# Nanobody design against an IrrE N-terminal-like domain-containing protein

The target is an IrrE N-terminal-like domain-containing protein from Erysipelotrichaceae.

Target sequence: MGFEDFCRQNNICVTRCCLPKTTKGLCYLLEDTYYVLLNWNYSIEVNKQSLKHELIHILKNHFNTDISSEDDCEKEVDMIMPYADQYLQDYGINME

Starting nanobody, numbered sequentially along the chain: QVQLQESGGGSVQAGGSLRLSCVASGSDDIIVSFDWYRQAPGKQRELVAGIDILGRTTYGDFVKGRFTISRDNAKNTVYLQMDSLKPEDTAVYYCAAIYRISPRRLEDYWGHGTQVTVSS

Backbone model:
């Protein structure tokens, strides 16, 4: 499954836009759509890392739980990030 | 404390225009969306217009091109330009803002509303 098809099937909108200087990227869930905003003032490489980070949060269902703490969610993603490409590929997502 | 302050309401004759403003203050969190709602006596509150952080807009079907929403992100302000007003537009107009209060949580806040009255 290609990246664009994955996003379409999962209601994920990815956009580069102007964000505060200290914000590399962010994600929010609104009305069943995931909005992944990437700061266009950062490099493509930084944007790719931010995108992978937010996609892992989505795949781990971190936006639809009211039990897990923000800190626990971030720790889980941090453990996956060194292997993010393989993790995403296992879901059929090719970030190449 | 987040506060939303509407202004620009009042009385106007049919065919006239009003410009509503709403200033959001009290938080540095990112505002992902501003909306205008209205409620007439005995009716349900209904969406008039919305604008997201990317500038994308949505309008209620009854608007039919008569109203224009815009936002000024530097001032945390949303505007509603209302033209060709009809008596049916008489209502209390509410500003709402959706804040991203943490990395995975949104919270909405509402103003107290401003009265718009359109006379024949």

All structures and binding outcomes here are computer predictions, not measurements.

## 1. R56K, R100Y and L106T

Versus the starting design, which is the first template, R56K/R100Y/L106T is predicted to bind worse. In CDR3, Tyr100 keeps the arginine's contact with target Leu26 and adds Tyr28, but gives up a hydrogen bond to the Cys27 backbone. Leu106 covers target Tyr28 and Leu30, whereas the smaller, polar threonine reaches only Tyr28, a plausible cost on this hydrophobic patch. CDR2 position 56 loses only faint contacts. Elsewhere, binder Arg104 gains a backbone hydrogen bond with target Cys27, and binder Ser102 loses its bond to Glu70.

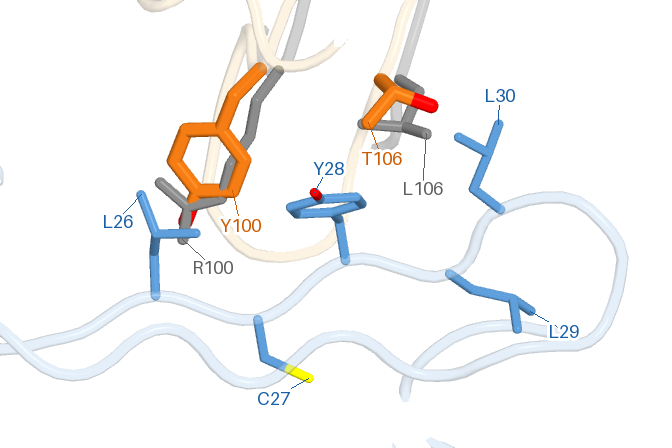
R100Y and L106T near target Leu26, Cys27, Tyr28 and Leu30, with old side chains gray, new ones orange and target residues blue. In every panel, a dashed line is a polar contact in that particular model; a bond that most other predictions lack is treated as absent in the text.

## 2. R56L, R100K and R105Y

In the computational screen, R56L/R100K/R105Y is predicted to weaken binding greatly. In the template, Arg100 holds target Leu26 and the Cys27 backbone, while Arg56 and Arg105 only graze the target. The mutant cannot be placed reliably, so there are no new contacts to explain the loss.

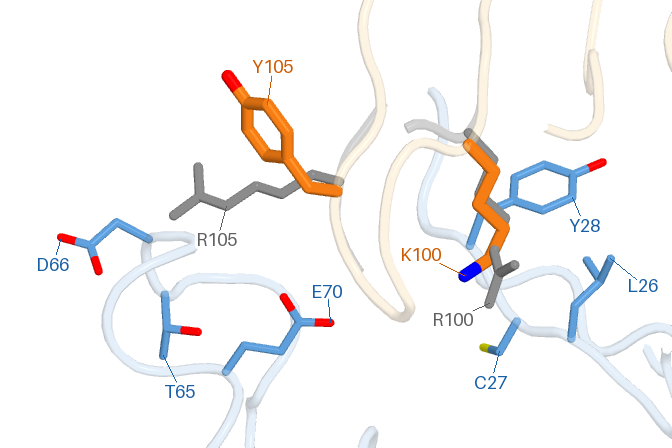
R105Y and R100K with target Leu26, Cys27, Thr65, Asp66 and Glu70.

## 3. S33Q

Built from the template, the S33Q mutant is the stronger predicted binder. Ser33 in CDR1 makes no lasting contact, while the longer glutamine just reaches target Leu30. That may extend the interface a little, though so light a touch is a thin explanation. This mutant becomes the template.

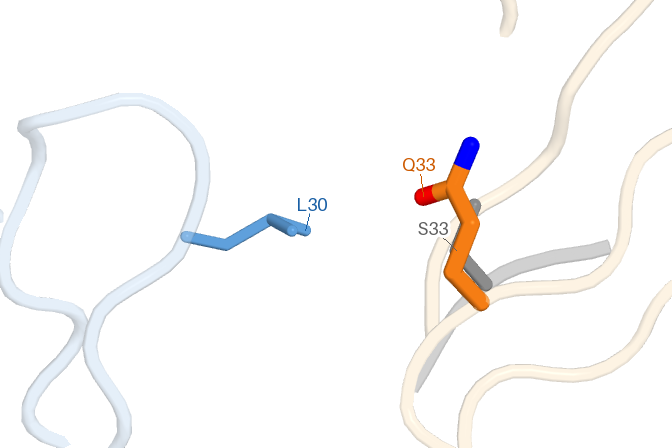
S33Q beside target Leu30.

## 4. S102R

Here S102R sharply lowers predicted binding. Ser102 in CDR3 hydrogen-bonds to Glu70 on a target helix, but arginine only brushes that residue despite its opposite charge. The site probably suits a short side chain better than a long, charged one, and the template keeps serine.

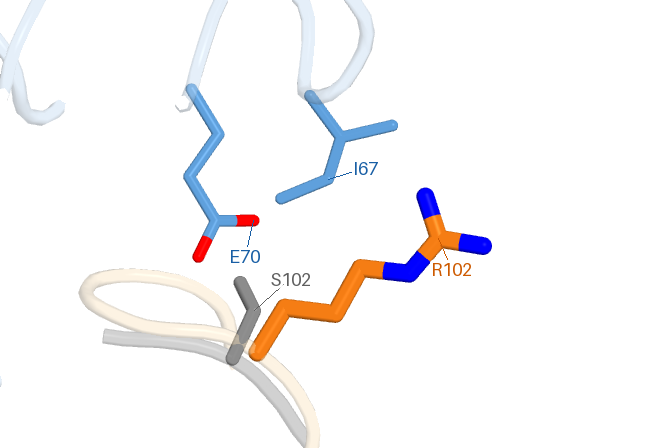
S102R beside target Ile67 and Glu70.

## 5. F34D, R100Y and E107R

The F34D/R100Y/E107R mutant is compared with the template, and its predicted binding is judged better. Tyr100 again trades the hydrogen bond to target Cys27 for packing across Leu26 and Tyr28, strand residues well suited to an aromatic ring. Binder Arg104 gains hydrogen bonds to the backbones of target Cys27 and His62, while binder Leu54 leaves target Leu37.

Binder positions 34 and 107 make no stable contact before or after. Tyrosine is therefore a plausible contributor, but it is not tested alone and also appears in the weaker mutant 1. All three changes enter the template.

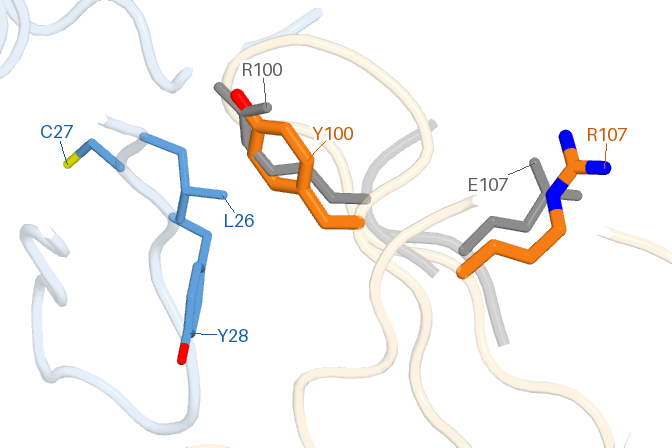
R100Y and E107R with target Leu26, Cys27 and Tyr28.

## 6. I53N

Versus the template, I53N is predicted to bind worse. Ile53 in CDR2 rests against Leu37 on a target strand, while asparagine only skims Leu37 and Tyr28. A polar amide is probably a poor substitute in this hydrophobic contact.

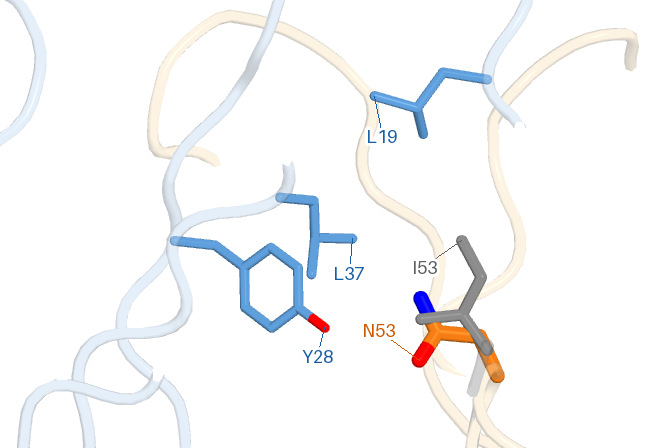
I53N among target Leu19, Tyr28 and Leu37.

## 7. I53M, Y100R and L106V

In the screen, I53M/Y100R/L106V is predicted to weaken binding greatly. The changes alter three packing residues at once: Ile53 on target Leu37, Tyr100 on Leu26 and Tyr28, and Leu106 on Tyr28 and Leu30. Disturbing so much of the fit to the strands may explain the loss, but no dependable structure emerges to confirm it.

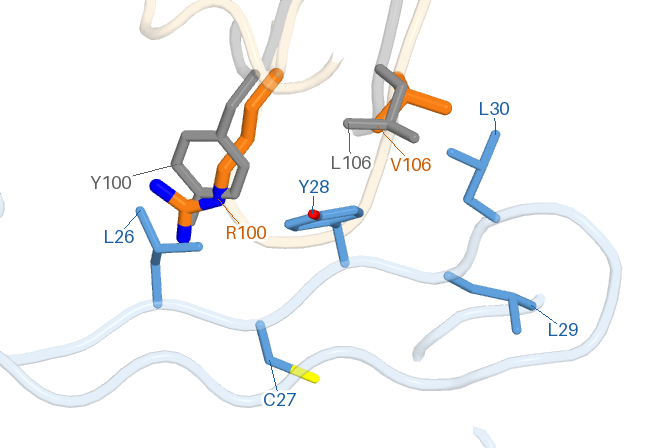
Y100R and L106V with target Leu26, Cys27, Tyr28 and Leu30.

## 8. V32M, I53V and R104N

Made from the template, V32M/I53V/R104N is much the weaker predicted binder. In the template, CDR3 Arg104 forms salt bridges with target Glu70 and Glu74, lies against His57, His62 and Phe63, and hydrogen-bonds to His57 and the backbones of Cys27 and His62. Short, neutral asparagine is unlikely to replace that network. The mutant's position is uncertain, however, and the other changes may disturb packing on target Tyr28 and Leu37.

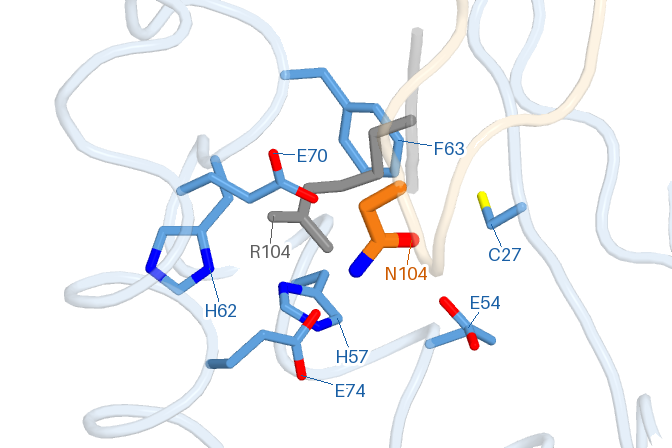
R104N among target Cys27, His57, His62, Phe63, Glu70 and Glu74.

## 9. I53R, R105I and L106I

Here I53R/R105I/L106I lowers predicted binding. Arg53 swaps the contact with target Leu37 for packing on Leu19 and a hydrogen bond to the Cys18 backbone. Ile105 loses the arginine's contact with target Thr65, while Ile106 still covers Tyr28 and Leu30. The new interactions apparently fail to offset those lost.

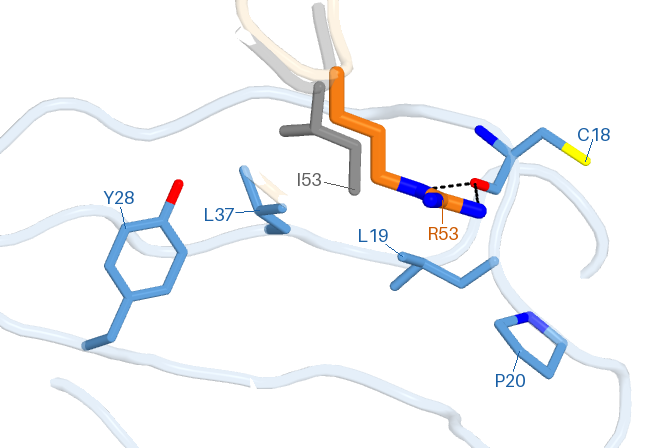
I53R with target Cys18, Leu19 and Leu37.

## 10. I30V, R105Y and L106I

Set against the template, I30V/R105Y/L106I is judged far worse in predicted binding. Val30 in CDR1 keeps target Pro20 and adds Leu26, Ile106 retains Tyr28 and Leu30, and Tyr105 loses Thr65. These modest differences do not explain so large a drop. Mutant 9 also removes Arg105 and puts a β-branched residue at 106, so either feature may be costly.

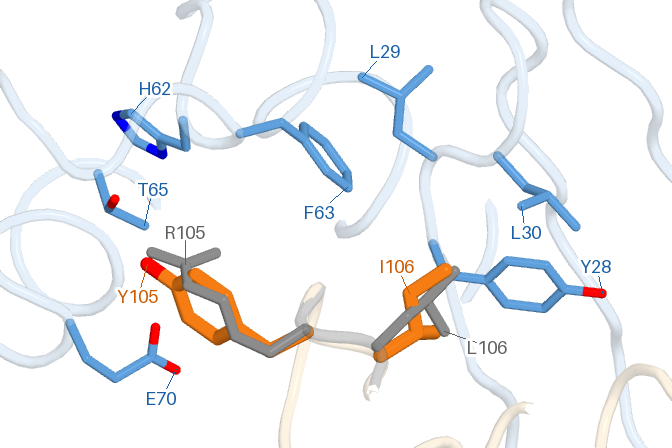
L106I and R105Y with target Tyr28, Leu30 and Thr65.

## 11. V32M, I53L and R104G

Versus the template, V32M/I53L/R104G is predicted to bind far worse. Glycine has no side chain to take over the salt bridges and packing of Arg104, and the modelling finds no convincing placement for the mutant. Losing arginine is the likely cause, although binder Val32 and Ile53 change too, as in mutant 8.

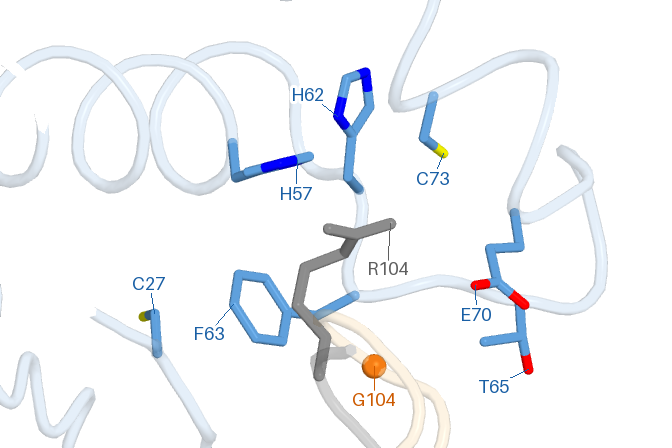
R104G among target His57, His62, Phe63 and Glu70.

## 12. L54A, R56K and I101V

In the screen, L54A/R56K/I101V is predicted to strengthen binding. Leu54 in CDR2 lies against target Thr15 and Cys17, whereas alanine only grazes Thr15. Lys56 drops a faint contact with target Cys13, and CDR3 position 101 has no lasting contact either way. Binder Arg104 also loses its backbone hydrogen bond with target Cys27. The contacts do not explain the gain, which might reflect loop shape. All three changes pass into the template.

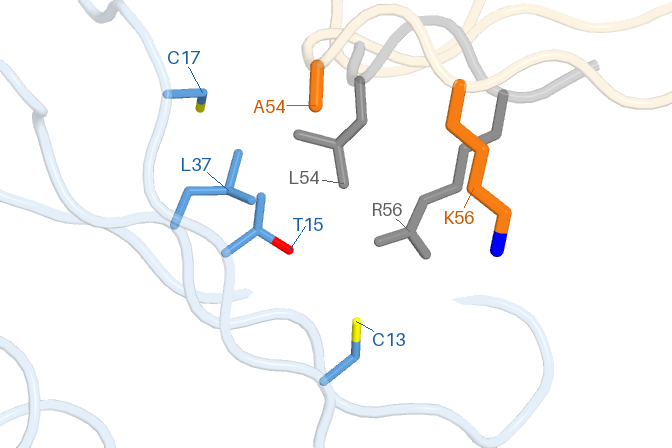
L54A and R56K near target Cys13, Thr15, Cys17 and Leu37.

## 13. I30F, Y100W and L106F

Built from the new template, I30F/Y100W/L106F is by far the weaker predicted binder. Each change enlarges a packing residue: Ile30 on target Pro20, Tyr100 on Leu26 and Tyr28, and Leu106 on Tyr28 and Leu30. Crowding is a reasonable guess, but the modelled complex is too uncertain to show it.

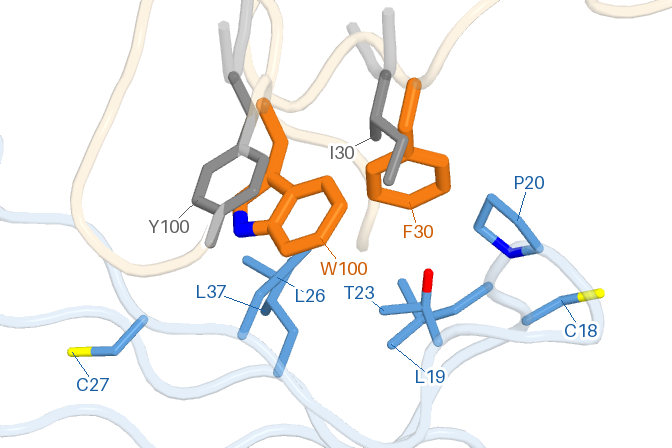
I30F and Y100W with target Pro20, Thr23 and Leu26.

## 14. A54L, K56R and T58K

Here A54L/K56R/T58K keeps predicted binding about steady. In CDR2, Leu54 regains target Thr15 and Cys17, Arg56 hydrogen-bonds to target Tyr35, and Lys58 adds a salt bridge with target Glu31 where threonine has no stable partner. Binder Arg104 recovers its backbone bond with Cys27. The extra contacts bring no clear benefit, perhaps because the polar groups must give up water to make them. The template is unchanged.

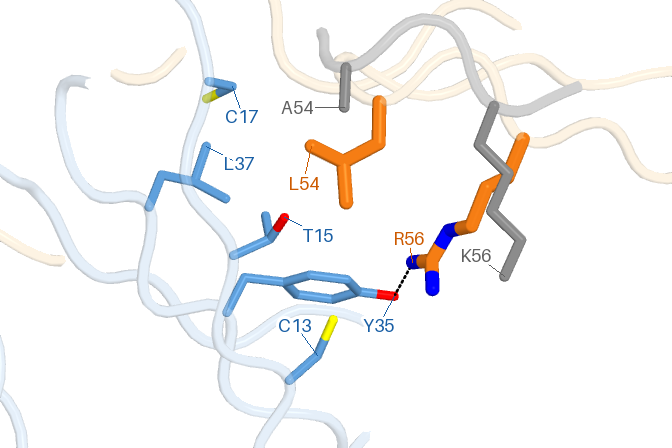
A54L and K56R near target Thr15, Cys17 and Tyr35.

## 15. I53L, P103S and R104I

The I53L/P103S/R104I mutant is assessed against the template, and its predicted binding is judged far worse. Ile104 still touches target His57 and Phe63, along with Glu70 and Cys73, but cannot make the arginine's salt bridges or side-chain hydrogen bonds. Ser103 exchanges proline's packing on target Glu70 for packing and a hydrogen bond at Glu74, and Leu53 covers target Leu19 as well as Leu37.

Elsewhere, binder Ser102 bonds to Glu70, while Tyr100 loses target Tyr28 and Arg105 loses Thr65. The result suggests that hydrophobic bulk cannot replace arginine at 104, though the change is not isolated.

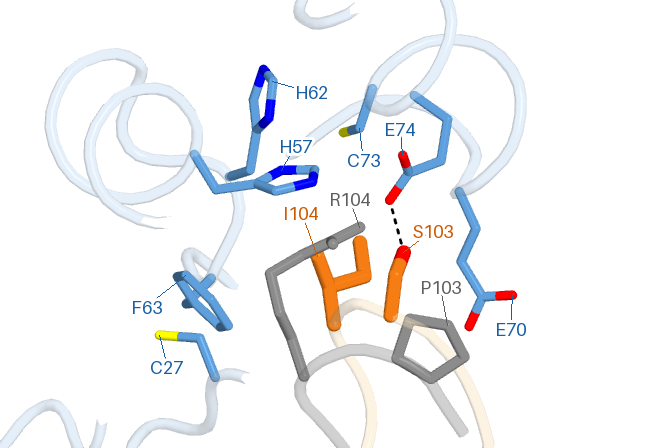
R104I and P103S among target His57, Phe63, Glu70, Cys73 and Glu74.

## 16. I98H, R104E and L106W

Versus the template, I98H/R104E/L106W is predicted to bind far worse. Glu104 would put negative charge where arginine pairs with target Glu70 and Glu74. The other changes replace two aliphatic CDR3 partners of target Leu30 with a polar ring and a bulky one. Repulsion and poor fit are both plausible, but no trustworthy structure separates them.

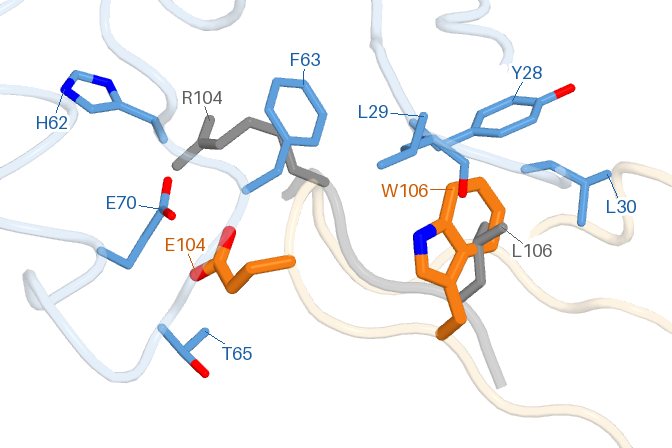
R104E and L106W, laid onto the template's pose, with target Tyr28, Leu30, His62, Phe63 and Glu70.

## Final design

The best design is mutant 12, which is predicted to bind far better than the start and has a confidently modelled interface. It carries S33Q, F34D, L54A, R56K, R100Y, I101V and E107R.

Final sequence: QVQLQESGGGSVQAGGSLRLSCVASGSDDIIVQDDWYRQAPGKQRELVAGIDIAGKTTYGDFVKGRFTISRDNAKNTVYLQMDSLKPEDTAVYYCAAIYYVSPRRLRDYWGHGTQVTVSS

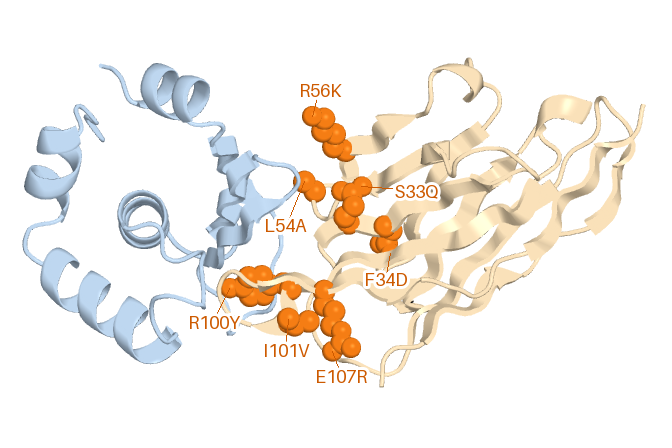
The final complex, with the target pale blue, the binder pale orange and side chains that differ from the start as orange spheres.

## What this target wants from a binder

The predictions favor arginine at binder position 104, pairing with target Glu70 and Glu74 and lying against His57, His62 and Phe63. Every mutant replacing it fares far worse, although each carries other changes. Beside it, they favor a small serine at 102, with Pro103 on target Glu70 and Arg105 on Thr65.

Along the target's strands and nearby loop, the favored side chains are mostly medium-sized and hydrophobic: binder Ile30 on Pro20, Val32 on Tyr28, Ile53 on Leu37, Ile98 on Leu30, and Leu106 on Tyr28 and Leu30. Binder Tyr100 spans Leu26 and Tyr28, and glutamine is preferred to serine at 33. Extra contacts from positions 54, 56 and 58 appear dispensable.

Single changes argue against arginine at 102 and asparagine at 53. With less certainty, the combined changes argue against a neutral or acidic residue at 104, replacing Arg105 or Leu106, and enlarging several packing residues at once.